# Designing a minibinder for a glycerophosphodiester phosphodiesterase

The target is a glycerophosphodiester phosphodiesterase from Ferroplasmaceae.

Target sequence: MYDYLTKNFVIIGHRGLPEKYPENTEISFKNAFNYTDAVELDVHLSADGGVYIVHDFNLKRLTGNDINIENLNSSEIDRLNIKGFKIPRLDYILKHIMKNIFIELKTIDDSGSMVYNNIVTKTLEIIKIQE

Starting binder: RNVRLLEDRRPVDPRANIRITADGEDTPYDDSSALEYEVEPTGPAIVTPDYIELTARAKIKGEWIDAILYIPKSVPKNVRVLSAENGRINIYVD

Computed backbone of the complex, before any changes:
């Protein structure tokens, strides 16, 4: 992975193709590959340790709900949507998209404070299963 | 496929300006073999010993898309910025 970036000029669809589809959604990723060789996505943890794909810590901008994702269980997150699309789980996306994916771990909030203590471990477990 | 974690993706300095300057005067260059990308930087750049990571809008297939560009420093000899006007940068890749 590191050798790939040091040897290649790479253009990555940021949160998929947000100009045409809601950011960080499956449809955004799938359509981004018409333009780029890779997509970038952002992950957070739910209160019960699920790995979800969404950029913001607070869900107001994307879902209209003024709540931080770290305070919601998976069942609560699964009821939310971004313009009619579900907030994806990482394991689902890695299973259904067999293209180049770059994952940004959202570990530091807007105030500069560390938020999670196990997001690296949980994310790596999911990546390893999908190998 | 490649699946990479982007831990520690912080700008070196959020106020730092990265200037990509090309002096495209009479440099020998076979532009028949080069790829040209119109790029408008939109966020801070990350500079490591091995690559530059740039958040930008890039024009691809006639459309401006929100992108992250990885520009390897081991390849910069073949990457030239042909013009830079009003925050737009043309990157030439051989």
């Amino acid at each position: 992975m590191y050798d790939y970036l040091t040897k290649n000029f790479v253009i990555i669809g940021h949160r998929g193709l947000p100009e045409k589809y809601p950011e960080n959604t499956e449809i955004s990723f799938k359509n981004a590959f018409n333009y780029t060789d890779a997509v970038e996505l952002d992950v957070h943890l739910s209160a019960d340790g699920g790995v979800y794909i969404v950029h913001d810590f607070n869900l107001k901008r994307l879902t209209g709900n003024d709540i931080n994702i770290e305070n919601l269980n998976s069942s609560e997150i699964d009821r939310l949507n971004i313009k009619g699309f579900k907030i994806p789980r990482l394991d689902y996306i890695l299973k259904h998209i067999m293209k180049n994916i770059f994952i940004e771990l959202k570990t530091i909030d807007d105030s500069g404070s560390m938020v999670y203590n196990n997001i690296v471990t949980k994310t790596l477990e999911i990546i390893k299963i999908q190998e | 496929r490649n699946v990479r974690l982007l831990e520690d993706r912080r700008p070196v300095d959020p106020r730092a300006n990265i200037r990509i300057t090309a002096d495209g005067e009479d440099t020998p260059y076979d532009d028949s073999s080069a790829l040209e990308y119109e790029v408008e930087p939109t966020g801070p750049a990350i500079v490591t010993p091995d690559y530059i990571e740039l958040t930008a809008r890039a024009k691809i297939k006639g459309e401006w898309i929100d992108a992250i560009l990885y520009i390897p420093k081991s390849v910069p000899k073949n990457v030239r910025v042909l013009s830079a006007e009003n925050g737009r940068i043309n990157i030439y890749v051989d």

Every structure and binding outcome here is computed, and nothing has been measured.

## Asparagine 2 to histidine, arginine 4 to threonine, tyrosine 51 to phenylalanine

In the starting binder, our first parent, Asn2 hydrogen-bonds to the target's Asn100, and Arg4 touches target Met1, Leu5 and Phe102. Tyr51 has no steady partner. Do these changes weaken predicted binding?

Yes, they do. His2 loses the side-chain hydrogen bond, and Thr4 reaches Phe102 but neither Met1 nor Leu5, probably leaving that greasy patch less covered.

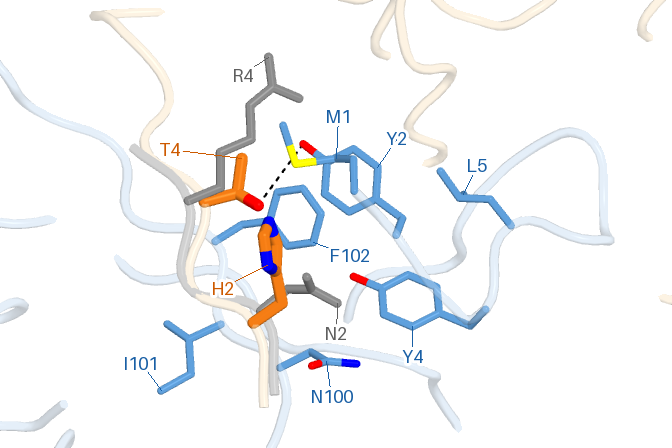
Asparagine 2 to histidine and arginine 4 to threonine near target Met1, Asn100 and Phe102, with old side chains gray, new ones orange and the target blue. Only one of the repeated predictions is pictured each time, with dashes for its possible hydrogen bonds; the text follows the consensus of the predictions, so the two can differ.

## Leucine 5 to tyrosine, glutamate 7 to proline, glutamate 63 to arginine, isoleucine 68 to leucine

Binder Leu5 nestles against target Ile103 and Leu124, Glu63 pairs with target Lys20, and Ile68 meets target Ile12, His14 and Glu40. Glu7 is free. Suppose these changes are introduced: what happens?

Binding would probably weaken greatly, and no reliable complex emerges. Proline may disrupt the first strand, or arginine may repel Lys20.

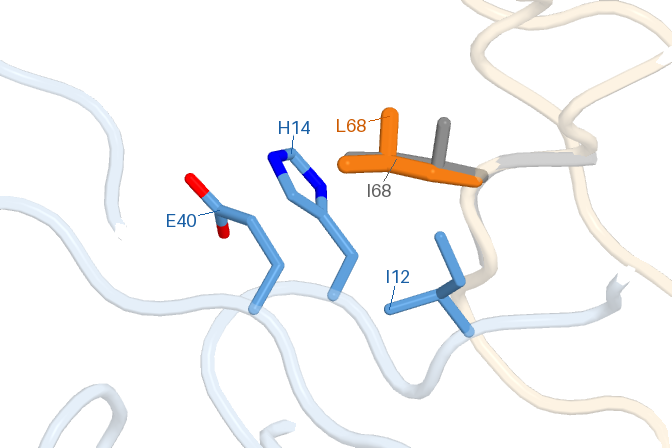
Isoleucine 68 to leucine, beside target Ile12, His14 and Glu40.

## Isoleucine 60 to leucine, glutamate 63 to glutamine, proline 72 to leucine

Binder Ile60 touches target Ile11 and Tyr35, Glu63 attracts target Lys20, and Pro72 rests against target Thr6 and Asn8. Would this be a step backward?

Yes, predicted binding worsens. Leu60 keeps its partners, but neutral Gln63 loses the salt bridge and Leu72 trades packing for a backbone hydrogen bond. Either loss could matter.

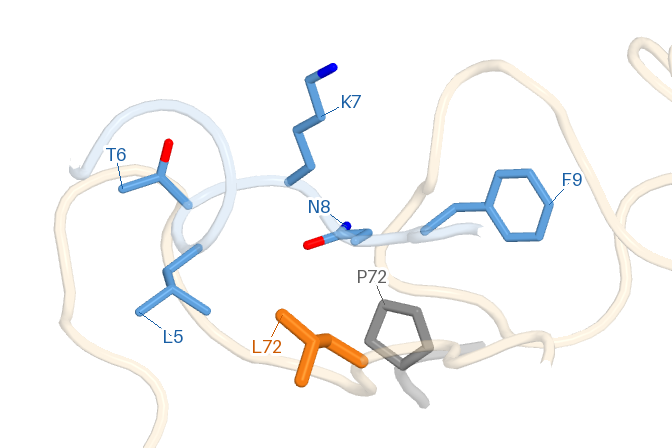
Proline 72 to leucine, beside target Thr6 and Asn8.

## Asparagine 2 to lysine, arginine 4 to phenylalanine, glutamate 36 to arginine

Binder Asn2 bonds to target Asn100, Arg4 lies across target Met1, Leu5 and Phe102, and Glu36 has no partner. Do these changes weaken predicted binding?

No, they strengthen it, and this variant becomes the parent. Phe4 sits among target Met1, Tyr4 and Phe102, which plausibly suit a ring better than a charge. Lys2 keeps the backbone bonds, and binder Asp8 extends the strand pairing to target Leu105.

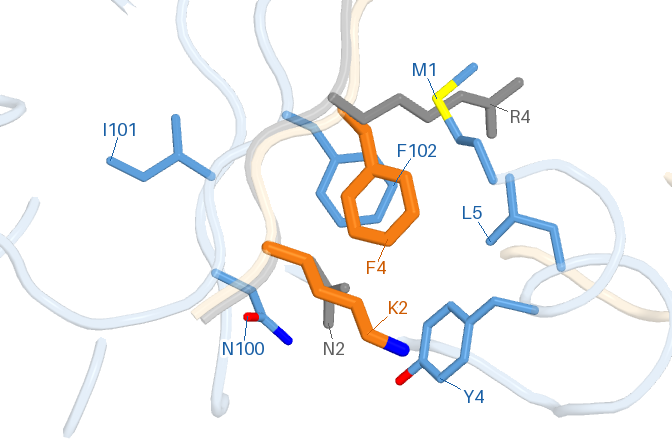
Arginine 4 to phenylalanine and asparagine 2 to lysine, near target Tyr4, Asn100 and Phe102.

## Tyrosine 37 to tryptophan, aspartate 66 to glutamate

Binder Tyr37 covers target Phe9 and Ile11, while Asp66 bonds to target His14. Suppose both are enlarged: how does binding respond?

It would probably weaken sharply. Both keep their partners, but Glu66 brings negative charge near target Glu19, and binder Asp8 loses its bond to target Leu105. Repulsion or tryptophan's bulk may be responsible.

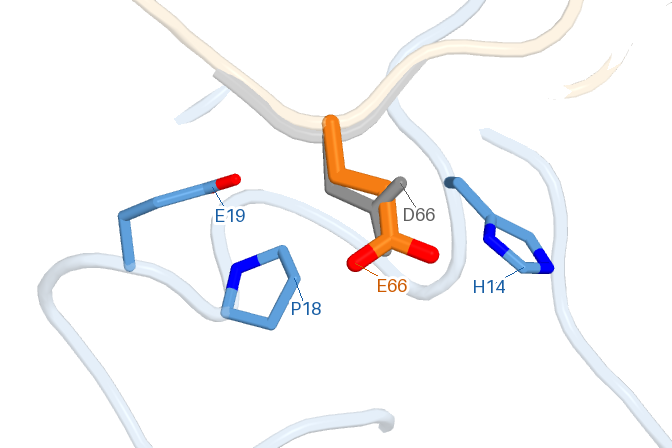
Aspartate 66 to glutamate, near target His14, Pro18 and Glu19.

## Leucine 6 to alanine, isoleucine 65 to leucine, aspartate 66 to asparagine, isoleucine 68 to alanine

Binder Leu6 touches target Phe102 and Glu104, and Ile65 touches target Leu17 and Tyr35. Asp66 and Ile68 both meet target His14. Would this be a step backward?

Yes, predicted binding worsens greatly. The alanines keep their backbone bonds but lose Phe102, Glu104, His14 and Glu40. That lost packing probably outweighs the new bonds between Asn66 and target Glu19.

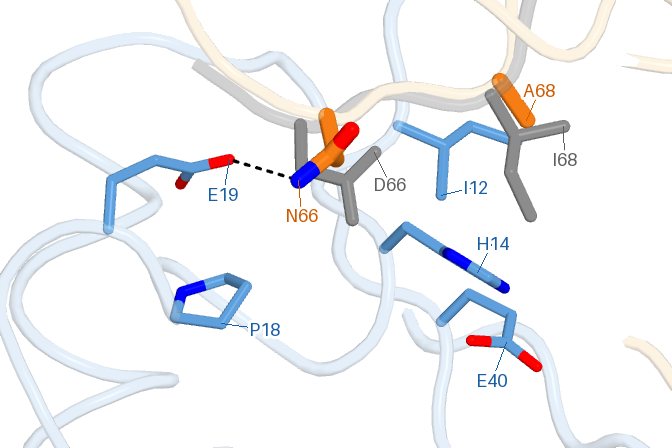
Aspartate 66 to asparagine and isoleucine 68 to alanine, near target Ile12, His14 and Glu19.

## Lysine 2 to glycine, aspartate 50 to threonine, arginine 57 to asparagine

Binder Lys2 bonds through its backbone to target Asn100 and Ile101, Asp50 touches target Thr6, and Arg57 pairs with target Glu19. Do these changes weaken predicted binding?

Yes. Asn57 cannot form the salt bridge, and flexible glycine may loosen the strand, although its backbone bonds survive.

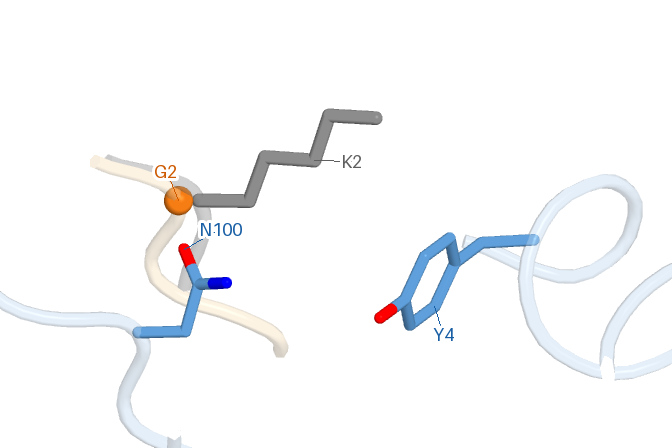
Lysine 2 to glycine, near target Tyr4 and Asn100.

## Valine 3 to isoleucine, aspartate 26 to lysine, serine 83 to proline, aspartate 94 to glutamine

Binder Val3 touches target Ile103 and Ile127, while the other three have no steady partners. Suppose all four change: what follows?

Binding would likely improve, making this the new parent. Ile3 also reaches target Leu94, perhaps filling the hydrophobic pocket better, though the other changes may contribute.

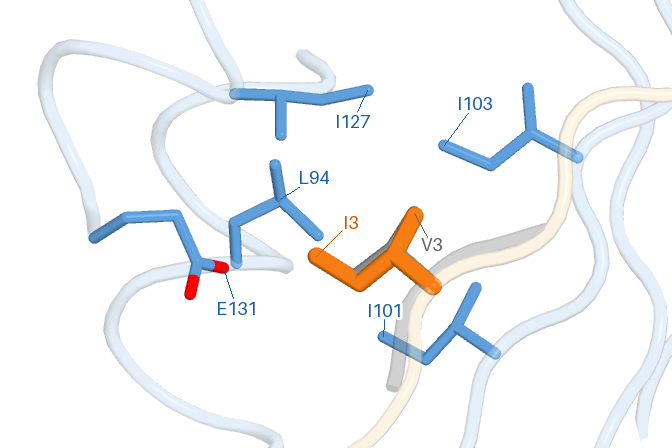
Valine 3 to isoleucine, among target Leu94, Ile103 and Ile127.

## Isoleucine 68 to threonine, leucine 69 to phenylalanine, isoleucine 71 to valine

Binder Ile68 leans on target His14 and Glu40, and Leu69 and Ile71 touch target Phe9. Would this be a step backward?

Yes, a large one in the prediction. Thr68 hydrogen-bonds to His14 but loses its packing, and binder Asp66 loses a bond to that histidine. Phe69 gains target Ile11, apparently without compensating.

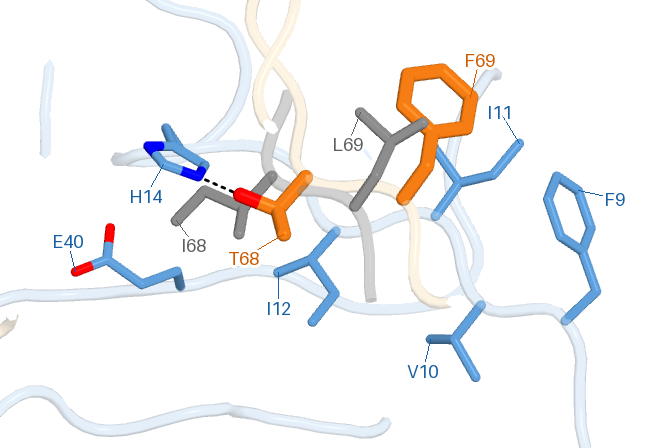
Isoleucine 68 to threonine and leucine 69 to phenylalanine, near target Phe9, Ile11 and His14.

## Arginine 1 to aspartate, aspartate 8 to tyrosine, tyrosine 51 to tryptophan

Binder Arg1 bonds to the target backbone at Leu94 and Ile97, and Asp8 bonds to target Leu105, Thr107 and Ile108. Tyr51 touches target Leu5. Do these changes weaken predicted binding?

Yes, they do. Asp1 and Tyr8 lose those hydrogen bonds, probably loosening both ends of the strand, even though Trp51 covers more target surface.

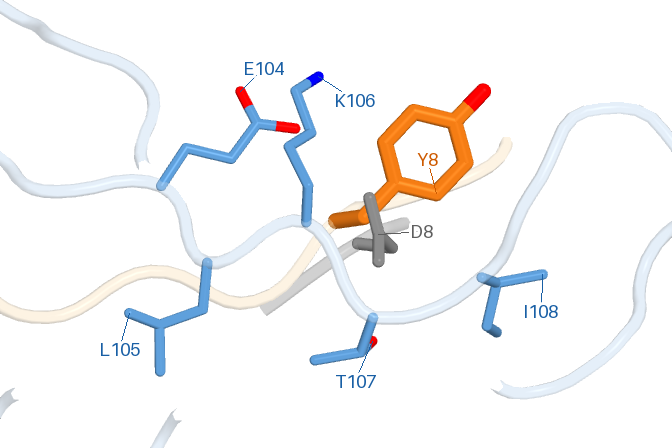
Aspartate 8 to tyrosine, beside target Leu105, Thr107 and Ile108.

## Isoleucine 3 to valine, leucine 6 to isoleucine, aspartate 50 to tyrosine, aspartate 66 to glutamine

Binder Ile3 reaches target Leu94, Leu6 meets target Phe102, Asp50 touches target Thr6, and Asp66 bonds to target His14. Suppose these are replaced: what happens to binding?

Probably little change at all, and the parent stays. Val3 loses Leu94, but most contacts persist. Gln66 keeps His14, suggesting that this position can do without a charge.

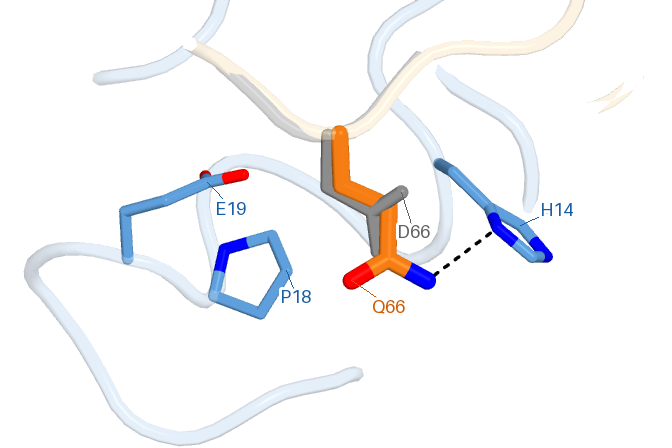
Aspartate 66 to glutamine, near target His14, Pro18 and Glu19.

## Alanine 58 to glutamate, isoleucine 65 to glutamate, valine 93 to alanine

Binder Ile65 touches target Leu17 and Tyr35, Val93 touches target Phe9, and Ala58 has no partner. Would this be a step backward?

Yes, predicted binding worsens greatly, with no dependable binding arrangement. Putting charge against a hydrophobic surface is a plausible cause.

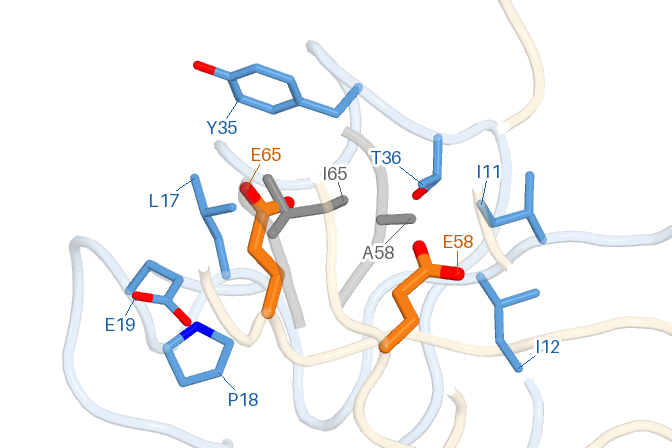
Isoleucine 65 to glutamate and alanine 58 to glutamate, overlaid on the parent's pose near target Ile11, Leu17 and Tyr35.

## Leucine 5 to glutamate, isoleucine 65 to leucine, proline 72 to histidine, valine 93 to alanine

Binder Leu5 meets target Ile103 and Leu124, Ile65 meets target Leu17 and Tyr35, and Pro72 spans target Thr6 to Phe9. Val93 also touches Phe9. Do these changes weaken predicted binding?

Yes, severely. Glu5 places a charge against target Leu124 and Ile127, which is probably costly, and His72 loses proline's packing.

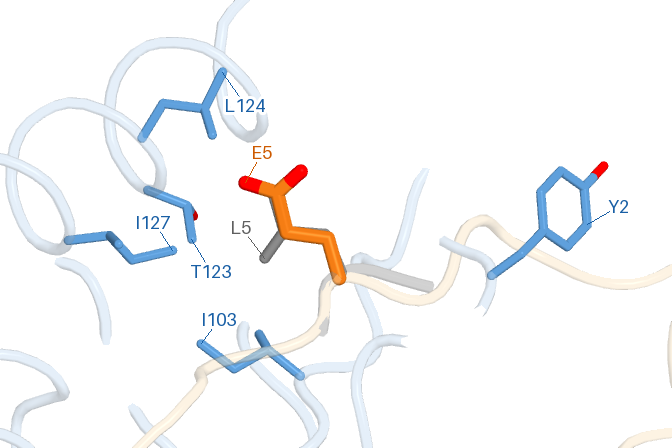
Leucine 5 to glutamate, near target Ile103, Leu124 and Ile127.

## Alanine 67 to methionine, proline 72 to alanine, isoleucine 91 to leucine

Binder Ala67 only grazes target Ile11, Ile12 and His14, while Pro72 and Ile91 touch target Phe9. Suppose these changes are made: what follows?

Binding would probably weaken drastically, and the modelled placement becomes uncertain. Methionine may crowd the interface, or alanine may remove proline's support.

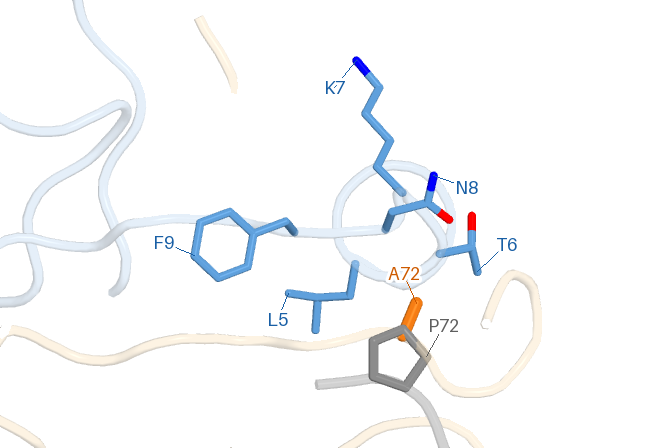
Proline 72 to alanine, beside target Thr6, Asn8 and Phe9.

## Glycine 43 to glutamate, tyrosine 70 to threonine

Binder Gly43 has no partner. Tyr70 touches target Leu5, Ile12 and Phe102, and pairs its backbone with target Val10. Would this be a step backward?

No, it is a predicted step forward, and becomes the parent. Thr70 keeps only the backbone bond, while binder Phe4 reaches target Leu5 and Arg1 pairs with target Glu131. Threonine favors strands and may relieve crowding, but Glu43 could also contribute.

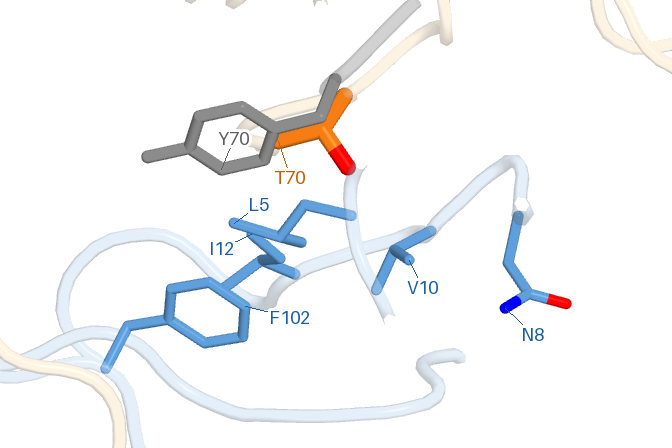
Tyrosine 70 to threonine, near target Leu5, Val10 and Phe102.

## Isoleucine 60 to leucine, threonine 70 to tyrosine

Binder Ile60 touches target Ile11 and Tyr35, and Thr70 bonds to target Val10. Do these changes weaken predicted binding?

Yes. Leu60 keeps its partners and Tyr70 regains target Leu5 and Phe102, so lost contacts do not explain the decline.

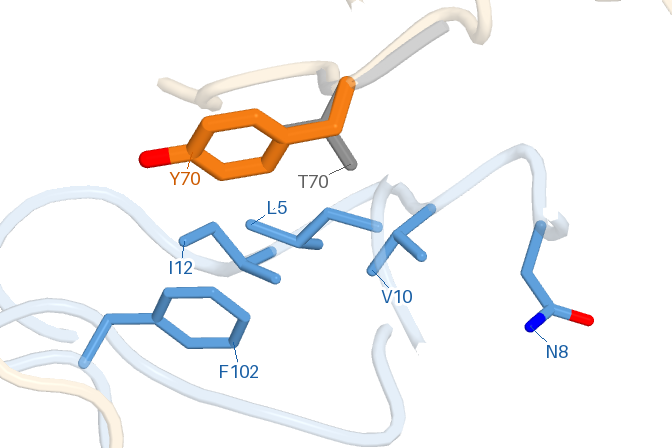
Threonine 70 to tyrosine, beside target Leu5, Val10 and Phe102.

## Glutamate 7 to leucine, arginine 19 to alanine, threonine 70 to tyrosine

Binder Glu7 brushes target Leu105 and Val120, Arg19 is free, and Thr70 pairs with target Val10. Suppose these change: how does binding fare?

It would probably weaken. Leu7 settles against Leu105, but Tyr70 contacts target Leu5 while binder Phe4 loses it, hinting that the rings compete.

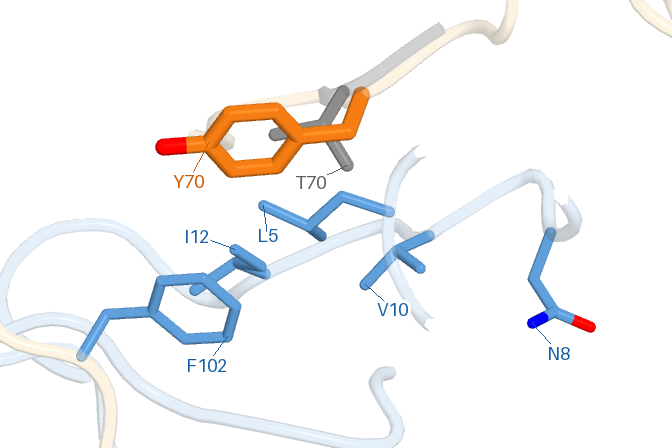
Threonine 70 to tyrosine, near target Leu5, Ile12 and Phe102.

## Isoleucine 60 to leucine, threonine 70 to tyrosine, leucine 82 to glutamate

Binder Ile60 meets target Ile11 and Tyr35, Thr70 holds target Val10, and Leu82 has no partner. Would this be a step backward?

Yes, predicted binding worsens. Tyr70 again adds packing and Glu82 makes no steady contact, so the contacts offer no clear reason.

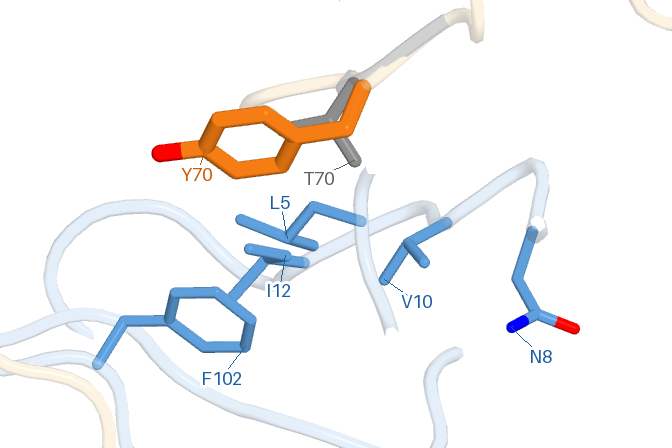
Threonine 70 to tyrosine, among target Val10, Ile12 and Phe102.

## Glutamate 7 to leucine, threonine 70 to tyrosine, leucine 82 to glutamate

Binder Glu7 skims target Leu105, Thr70 bonds to target Val10, and Leu82 is free. Do these changes weaken predicted binding?

Yes, greatly. Tyr70 reaches target Leu5, Phe4 loses it, and Arg1 loses target Glu131. Every return to tyrosine fares worse, implicating it, although it is never changed alone.

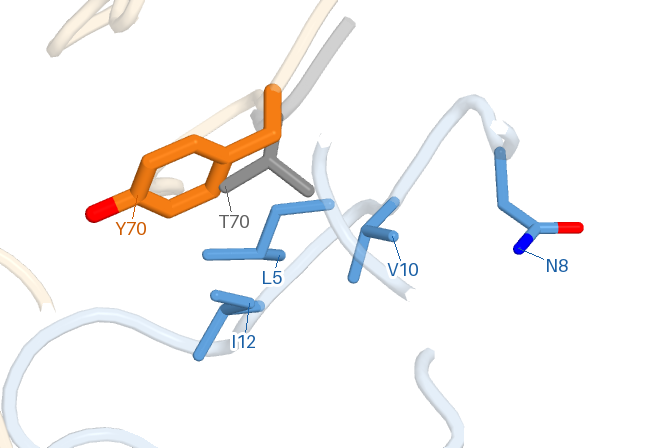
Threonine 70 to tyrosine, beside target Leu5, Val10 and Ile12.

## What this target wants from a binder

The best design is the variant that introduces Glu43 and Thr70, predicted to bind far better than the start. It also carries Lys2, Ile3, Phe4, Lys26, Arg36, Pro83 and Gln94.

Final binder: RKIFLLEDRRPVDPRANIRITADGEKTPYDDSSALRYEVEPTEPAIVTPDYIELTARAKIKGEWIDAILTIPKSVPKNVRVLPAENGRINIYVQ

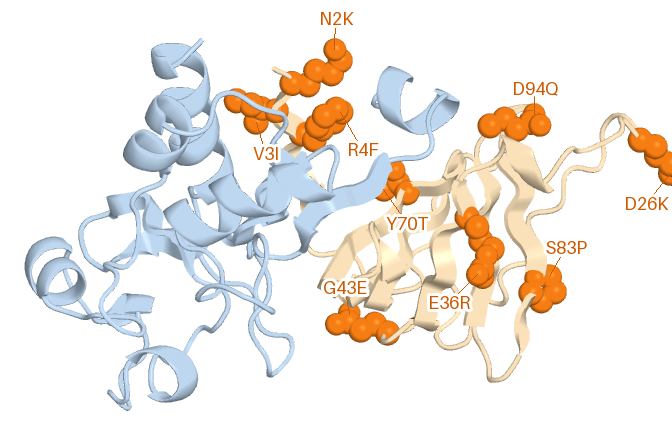
The final complex, with the target pale blue, the binder pale orange and side chains that differ from the start as orange spheres.

The predictions favor two binder strands pairing with the target's backbone, one along Ile101 to Leu105 and the other along Val10 to His14. On the first, they favor aliphatic side chains at binder positions 3, 5 and 6 and an aromatic ring at 4, with Arg1 and Asp8 anchoring the ends.

On the second, they favor isoleucine at binder positions 65 and 68, aspartate or glutamine at 66, compact threonine at 70 and proline at 72. Nearby, hydrophobic binder residues cover target Phe9, Ile11 and Tyr35, and binder Glu63 pairs with target Lys20.

Because changes come in groups, individual effects remain inferences. The predictions argue against charge at binder positions 5 and 65, shrinking Leu6 or Ile68, replacing Pro72, and restoring tyrosine at 70 merely because it touches more of the target.